# Side-chain changes in a minibinder against a LysR family regulator

The site on this target, a LysR family transcriptional regulator from Leuconostoc mesenteroides, mixes aliphatic side chains and aromatic rings with polar groups. A binder must cover the greasy surface closely without burying charges or hydrogen-bonding groups that have no partner.

Target sequence: MEIKQLEYFVTAHNCGSLSKAAAKLFTTQPNVSRVIKLFEQELGSPLFERTSKGLKLTAYGKSIYSYAKKF

Starting design, a 91-residue minibinder: MEESEEDEEDVRLIRGIIAVFAIIPAYLYEELAESDDEDVRREAAAILDRRMSESGREIEALAGRSEEARRLAKEFRRMRRRTRRAFRRLQ

Here is the predicted structure of the unmutated complex.
Amino acid sequence: MEIKQLEYFVTAHNCGSLSKAAAKLFTTQPNVSRVIKLFEQELGSPLFERTSKGLKLTAYGKSIYSYAKKF
Amino acid sequence: MEESEEDEEDVRLIRGIIAVFAIIPAYLYEELAESDDEDVRREAAAILDRRMSESGREIEALAGRSEEARRLAKEFRRMRRRTRRAFRRLQ
Repeated sequence: MEIKQLEYFVTAHNCGSLSKAAAKLFTTQPNVSRVIKLFEQELGSPLFERTSKGLKLTAYGKSIYSYAKKF
Repeated sequence: MEESEEDEEDVRLIRGIIAVFAIIPAYLYEELAESDDEDVRREAAAILDRRMSESGREIEALAGRSEEARRLAKEFRRMRRRTRRAFRRLQ
């Protein structure tokens, strides 16, 4: 479990889009998606869901974000 | 059945909290090891320990529901102690 996984998760939520997060992180959208999926796999639960309005945190994602954003 | 599903959700939440507090202190330790400002190091360590204490109480409240959650609560307490020791040595 790596700091990059947490950074990508937080950045993706703050940007509201994987594409914008990828730009900010100087990487590609497929890479951001892959890193977040690996993080979700290690945690055992999805952090995001795709909606018609875009990227949205799951209930679990909201809880994890609340602990992560305090730093 | 419902209790089993609720226990799994509690365990997942506790694992997530543990993951956050395994990642952020390691990053913070590396940042502070490069700093010569003792006040910054001391304040950052105190803030981190307070947040771990608060999260530990939340974990303890969740842990009363399942054996695995209680085992993870013990793991979190050990992690907090190691973190305090590591940051104390940095001072």

All structures here are computed, as is every verdict that a change strengthens, weakens or preserves binding.

The binder's first helix lies across target Met1, Ile3, Leu6, Tyr67 and Phe71, and its second meets Tyr67, Lys70 and Phe71. Each round alters the best design so far and is compared with it. Changes always refer to binder residues.

## Round 1: I17L

Binder Ile17, in the first helix, packs against target Tyr67. If it becomes leucine, the binder is predicted to bind less strongly. The variant has no reliable pose. Leucine is similarly greasy but branches farther from the backbone, a shape that may fit less well in these surroundings. Ile17 stays.

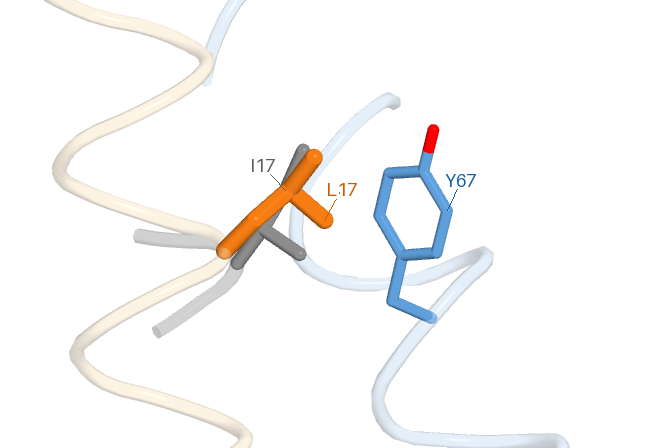
I17L beside target Tyr67, with the old side chain in gray, the new one in orange and target residues in blue. In every panel, a dashed line is a polar contact in that particular model; some don't hold up in repeat predictions, and the text doesn't count them.

## Round 2: Y27D

Binder Tyr27, farther along the first helix, rests on target Ile3. Y27D gives about the same predicted binding, although the variant's position on the target is uncertain. Exchanging a ring for a short acid at little cost suggests that this contact matters little. The change is not kept.

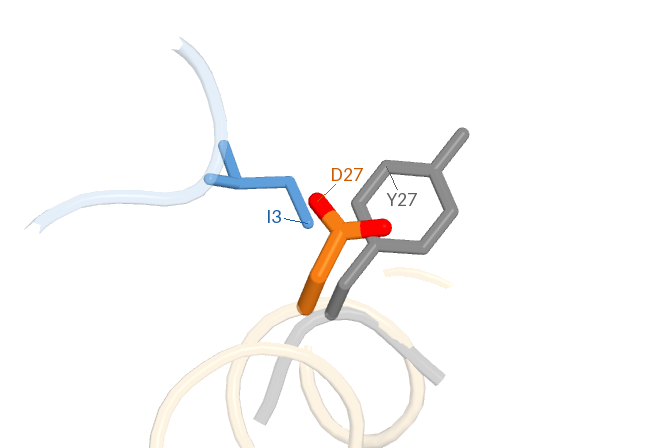
Y27D with target Ile3.

## Round 3: L13I, F21R and I24L

In the first helix, binder Leu13 grazes target Tyr60, Ser63 and Ile64, Phe21 meets Phe71, and Ile24 lies against Leu6 and Phe71. The triple variant is predicted to grip the target less tightly. No dependable pose emerges. Arginine beside a hydrophobic patch could be costly, but the three effects cannot be separated. All are dropped.

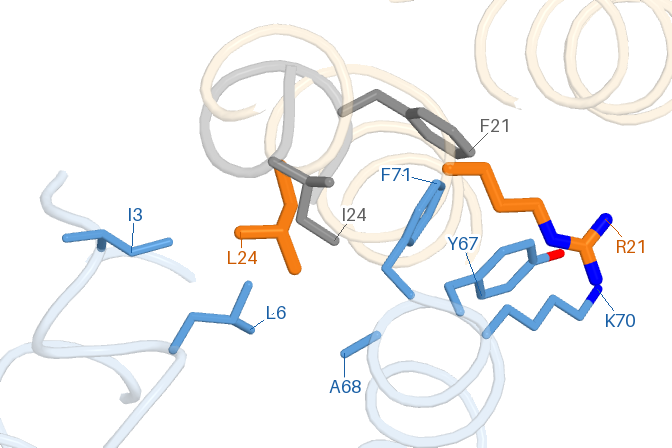
I24L and F21R, laid onto the earlier design's pose, near target Leu6, Tyr67 and Phe71.

## Round 4: R51Y

Binder Arg51, in the second helix, lies against target Lys70 and Phe71 and hydrogen-bonds to the Lys70 backbone. With tyrosine here, the binder is expected to bind less strongly. Its contacts are unresolved, though a broad, rigid ring may fit poorly where a flexible chain can adapt. Arg51 stays.

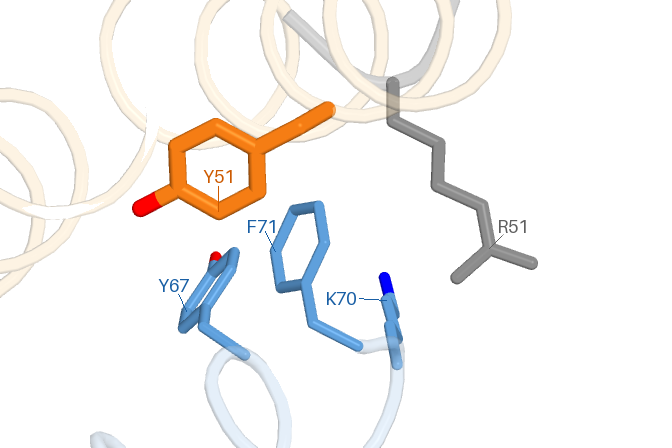
R51Y near target Tyr67, Lys70 and Phe71.

## Round 5: I17L, L48Y and R51V

Binder Ile17 touches target Tyr67, while Leu48 and Arg51 of the second helix both touch Phe71, with Arg51 also bonding to Lys70. Together these changes make a worse binder in the prediction. The complex is too uncertain to show why, and none is kept.

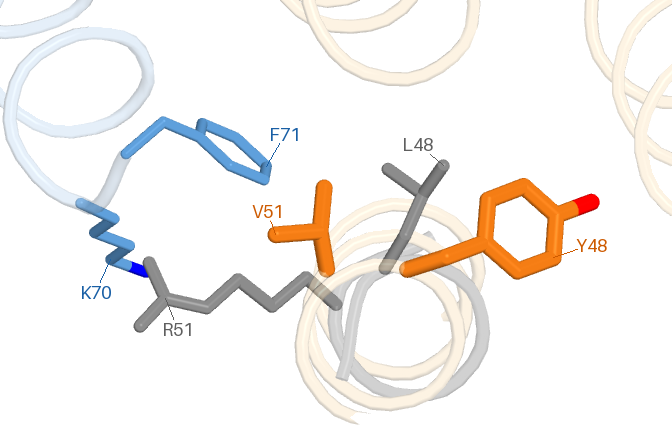
R51V and L48Y, laid onto the earlier design's pose, with target Lys70 and Phe71.

## Round 6: L48Y and R51V

This pair replaces the same two binder residues at target Lys70 and Phe71 but leaves Ile17 intact. The resulting form is predicted to grip less tightly, again without a trustworthy pose. A loss therefore occurs without I17L, but either remaining change could cause it. The starting design remains the best design so far.

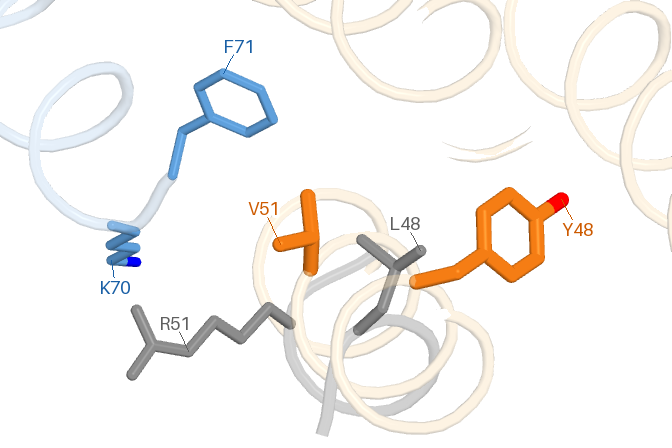
R51V and L48Y beside target Lys70 and Phe71.

## Round 7: R12L and I17L

Binder Arg12, in the first helix, touches target loop residue Ser45 and makes a backbone hydrogen bond with Tyr60, while Ile17 meets Tyr67. If both become leucine, binding is expected to weaken. No pose is well supported. Because I17L alone already does worse on this design, the effect of R12L is unknown. Neither is kept.

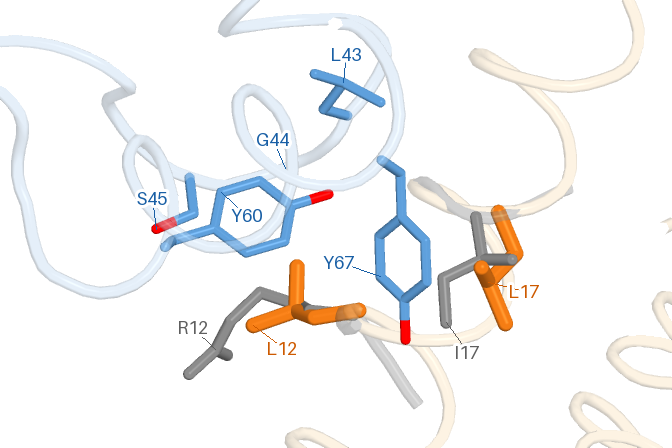
R12L and I17L with target Ser45, Tyr60 and Tyr67.

## Round 8: I47H

Binder Ile47, in the second helix, has no consistent contact with the target. I47H yields a better binder by prediction. The histidine packs against target Phe71, which suggests that its flat ring covers aromatic surface that isoleucine leaves unused. This variant becomes the best design so far.

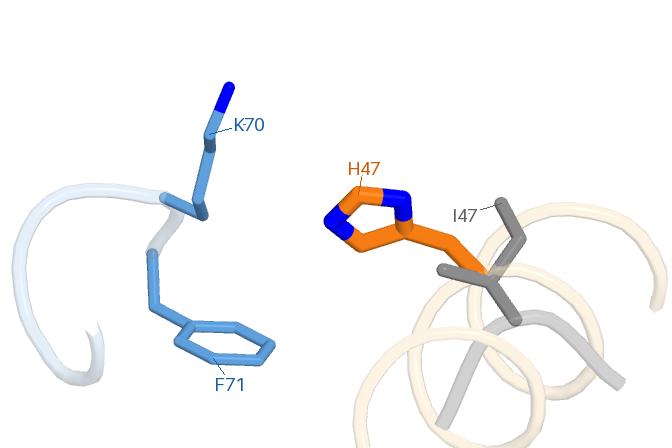
I47H near target Lys70 and Phe71.

## Round 9: A19I and R51V

Binder Ala19, in the first helix, touches target Met1, and Arg51 now simply packs against Lys70 and Phe71. The form carrying both changes is predicted to grip far more tightly.

Ile19 reaches target Leu43 and Val51 retains the Lys70 and Phe71 contacts, while binder Val20 loses touch with Tyr67. Isoleucine may fill hydrophobic space beyond alanine's reach, and valine may preserve packing while removing a positive charge beside the lysine. Neither is tested alone, so the credit belongs to the pair. Both are carried forward.

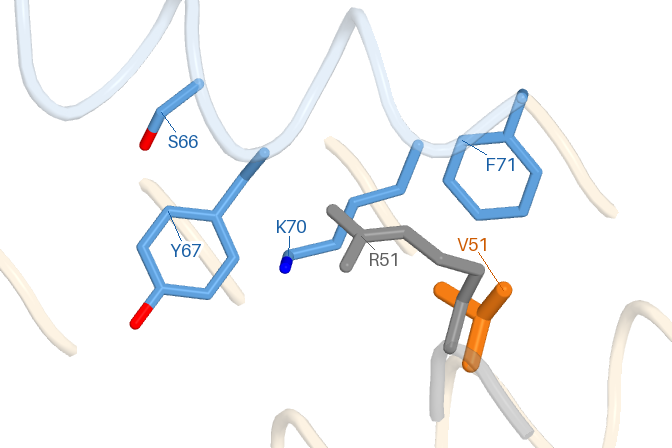
R51V among target Ser66, Tyr67, Lys70 and Phe71.

## Round 10: L48Y

Binder Leu48 rests on target Phe71. If it alone becomes tyrosine, the binder is expected to bind far less strongly. The pose is unreliable, but the larger ring and its hydroxyl plausibly suit this greasy spot poorly. That could also account for rounds 5 and 6, where L48Y accompanies R51V. Leu48 stays.

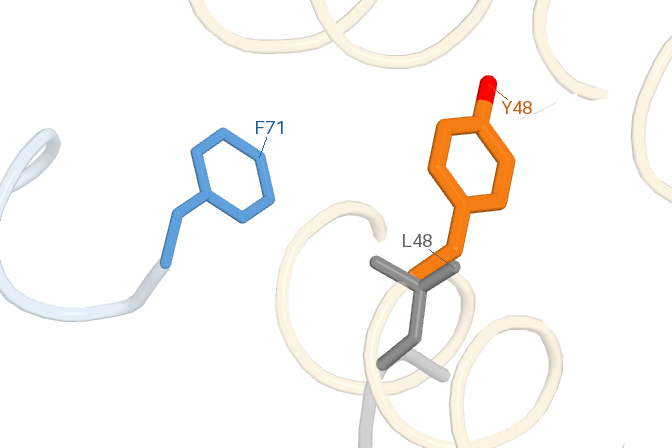
L48Y with target Phe71.

## Round 11: I17L, V40G and S55A

Binder Ile17 and Ser55 contact target Tyr67 from the first and second helices respectively, while Val40, in the second, makes no lasting target contact. The three changes give a far better predicted binder.

Leu17 and Ala55 both stay on Tyr67, and Gly40 remains out of contact. The model also gains packing of binder Val20 on target Ile64, Phe21 on Tyr67 and His47 on Phe71. Removing the serine hydroxyl may let the helices settle more closely around the tyrosine, though no single change can be credited. I17L does worse alone in round 1, so its effect either depends on its neighbors or is outweighed here. All three are carried forward.

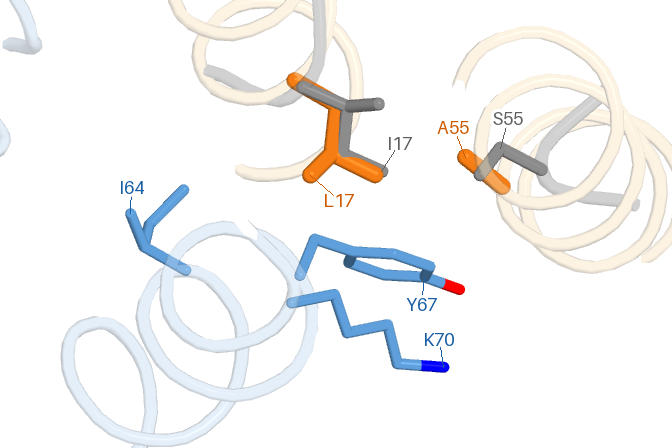
I17L and S55A with target Ile64, Tyr67 and Lys70.

## Round 12: Y27D

Binder Tyr27 still lies against target Ile3. The Y27D form of the current design is predicted to grip about as tightly. Aspartate keeps the Ile3 contact, although binder Leu28 loses its contact with Phe71. As in round 2, the ring appears dispensable, perhaps because it sits at the rim of the interface. Tyr27 is retained.

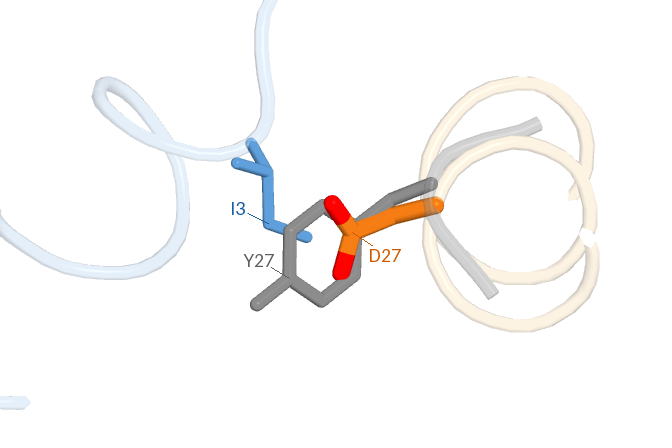
Y27D beside target Ile3.

## Round 13: I24A

Binder Ile24 spans target Leu6 and Phe71. If it is shortened to alanine, binding is expected to be far weaker. Ala24 touches only Phe71, and the contacts of binder Val20 with Ile64 and of Leu28 and His47 with Phe71 disappear. The smaller side chain probably leaves a cavity that loosens the surrounding packing. Ile24 stays.

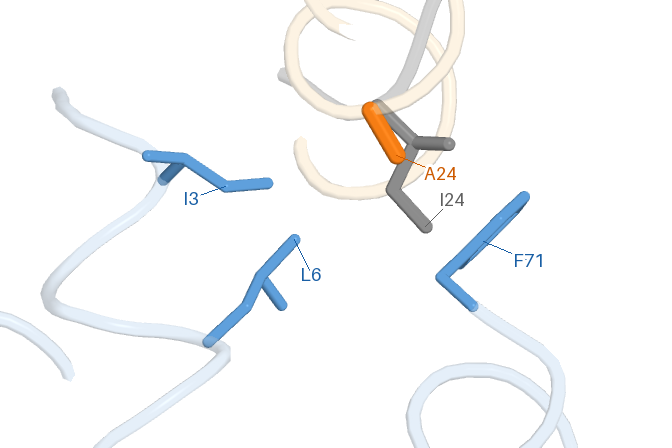
I24A with target Ile3, Leu6 and Phe71.

## Round 14: L48Y

Binder Leu48 continues to pack against target Phe71 in the best design so far. L48Y on this background makes a far worse predicted binder. This time a pose is available, in which tyrosine touches Phe71 but binder Leu28 no longer does. The bulkier ring may crowd the side chains that share this phenylalanine, consistent with every earlier L48Y variant. The change is dropped.

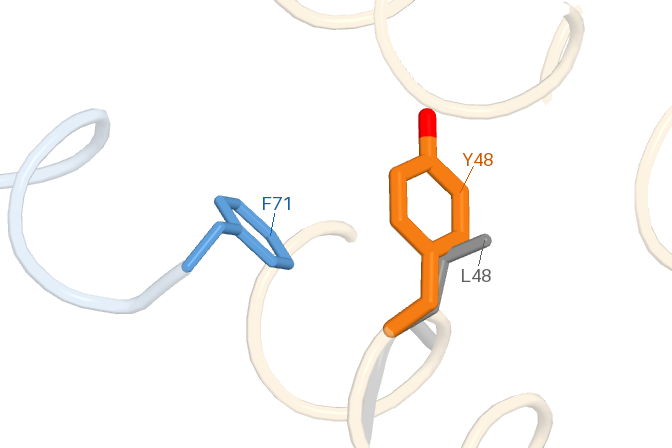
L48Y next to target Phe71.

## Round 15: Y27D and E54L

Binder Tyr27 touches target Ile3, while Glu54, in the second helix, packs against Tyr67 and forms a salt bridge with Lys70. The double variant is predicted to grip far less tightly, and its placement is uncertain. Since Y27D alone has little effect on this same design, E54L is the likely cause, presumably because leucine cannot pair with the lysine's charge. Neither change is kept.

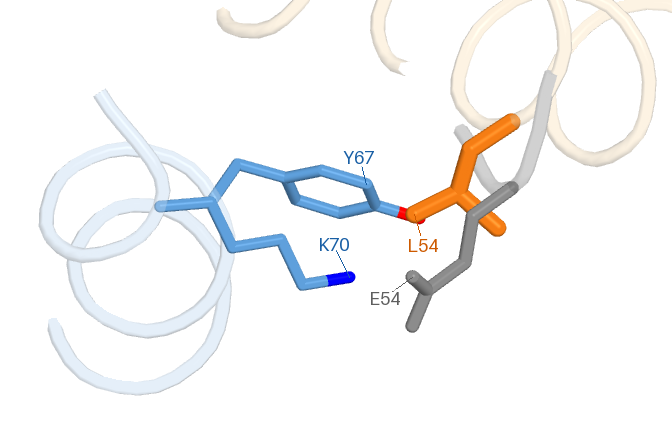
E54L with target Tyr67 and Lys70.

## Round 16: L28F

Binder Leu28, in the first helix, contacts target Phe71. With phenylalanine in its place, the binder is expected to bind less strongly. The new ring still meets Phe71, but binder Glu54 stops packing against Tyr67. The added bulk may shift the binder on the target. Leu28 stays.

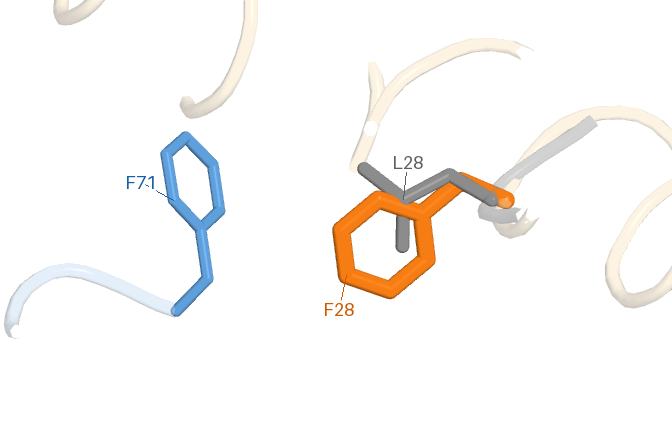
L28F beside target Phe71.

## The final design

The best design overall comes from round 11 and carries I17L, A19I, V40G, I47H, R51V and S55A. It is predicted to bind far more strongly than the starting design, and its interface is modelled with confidence.

Final sequence: MEESEEDEEDVRLIRGLIIVFAIIPAYLYEELAESDDEDGRREAAAHLDRVMSEAGREIEALAGRSEEARRLAKEFRRMRRRTRRAFRRLQ

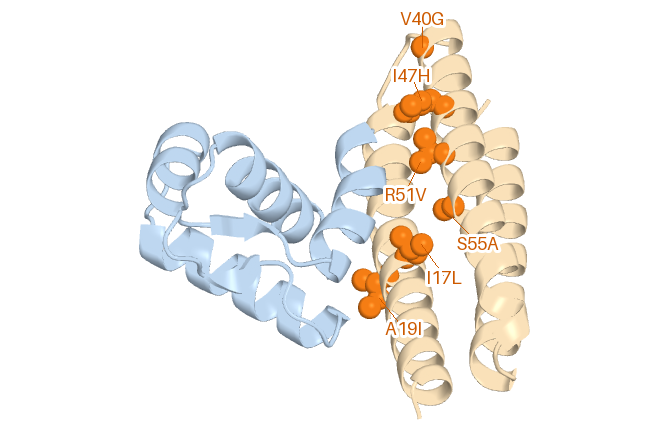
The final complex, with the target in pale blue, the binder in pale orange and side chains that differ from the start as orange spheres.

## What this target wants from a binder

The predictions favor close, mostly hydrophobic packing around target Phe71 and Tyr67. Binder Phe21 touches both rings. Phe71 is also enclosed by Ile24, Leu28, His47, Leu48 and Val51, with His47 hydrogen-bonding to the Lys70 backbone in the final model. Size matters here: the predictions prefer isoleucine to alanine at position 24, and leucine to the aromatic rings tried at 28 and 48. Histidine at 47 is the only single change predicted to help.

Around target Tyr67, the favored design has leucine at binder position 17, alanine at 55 and a hydrogen-bonding glutamate at 58. Glu54 appears worth keeping for its salt bridge to target Lys70. Binder Ile19, Val20 and Ile23 together cover the aliphatic patch of target Met1, Ile3, Leu6, Leu43 and Ile64, while position 27 accepts either tyrosine or aspartate. The changes at 17, 19, 40, 51 and 55 are supported only in combination.

The predictions argue against a cavity at binder position 24, bulky rings at 28, 48 or 51, and probably the loss of the negative charge at 54.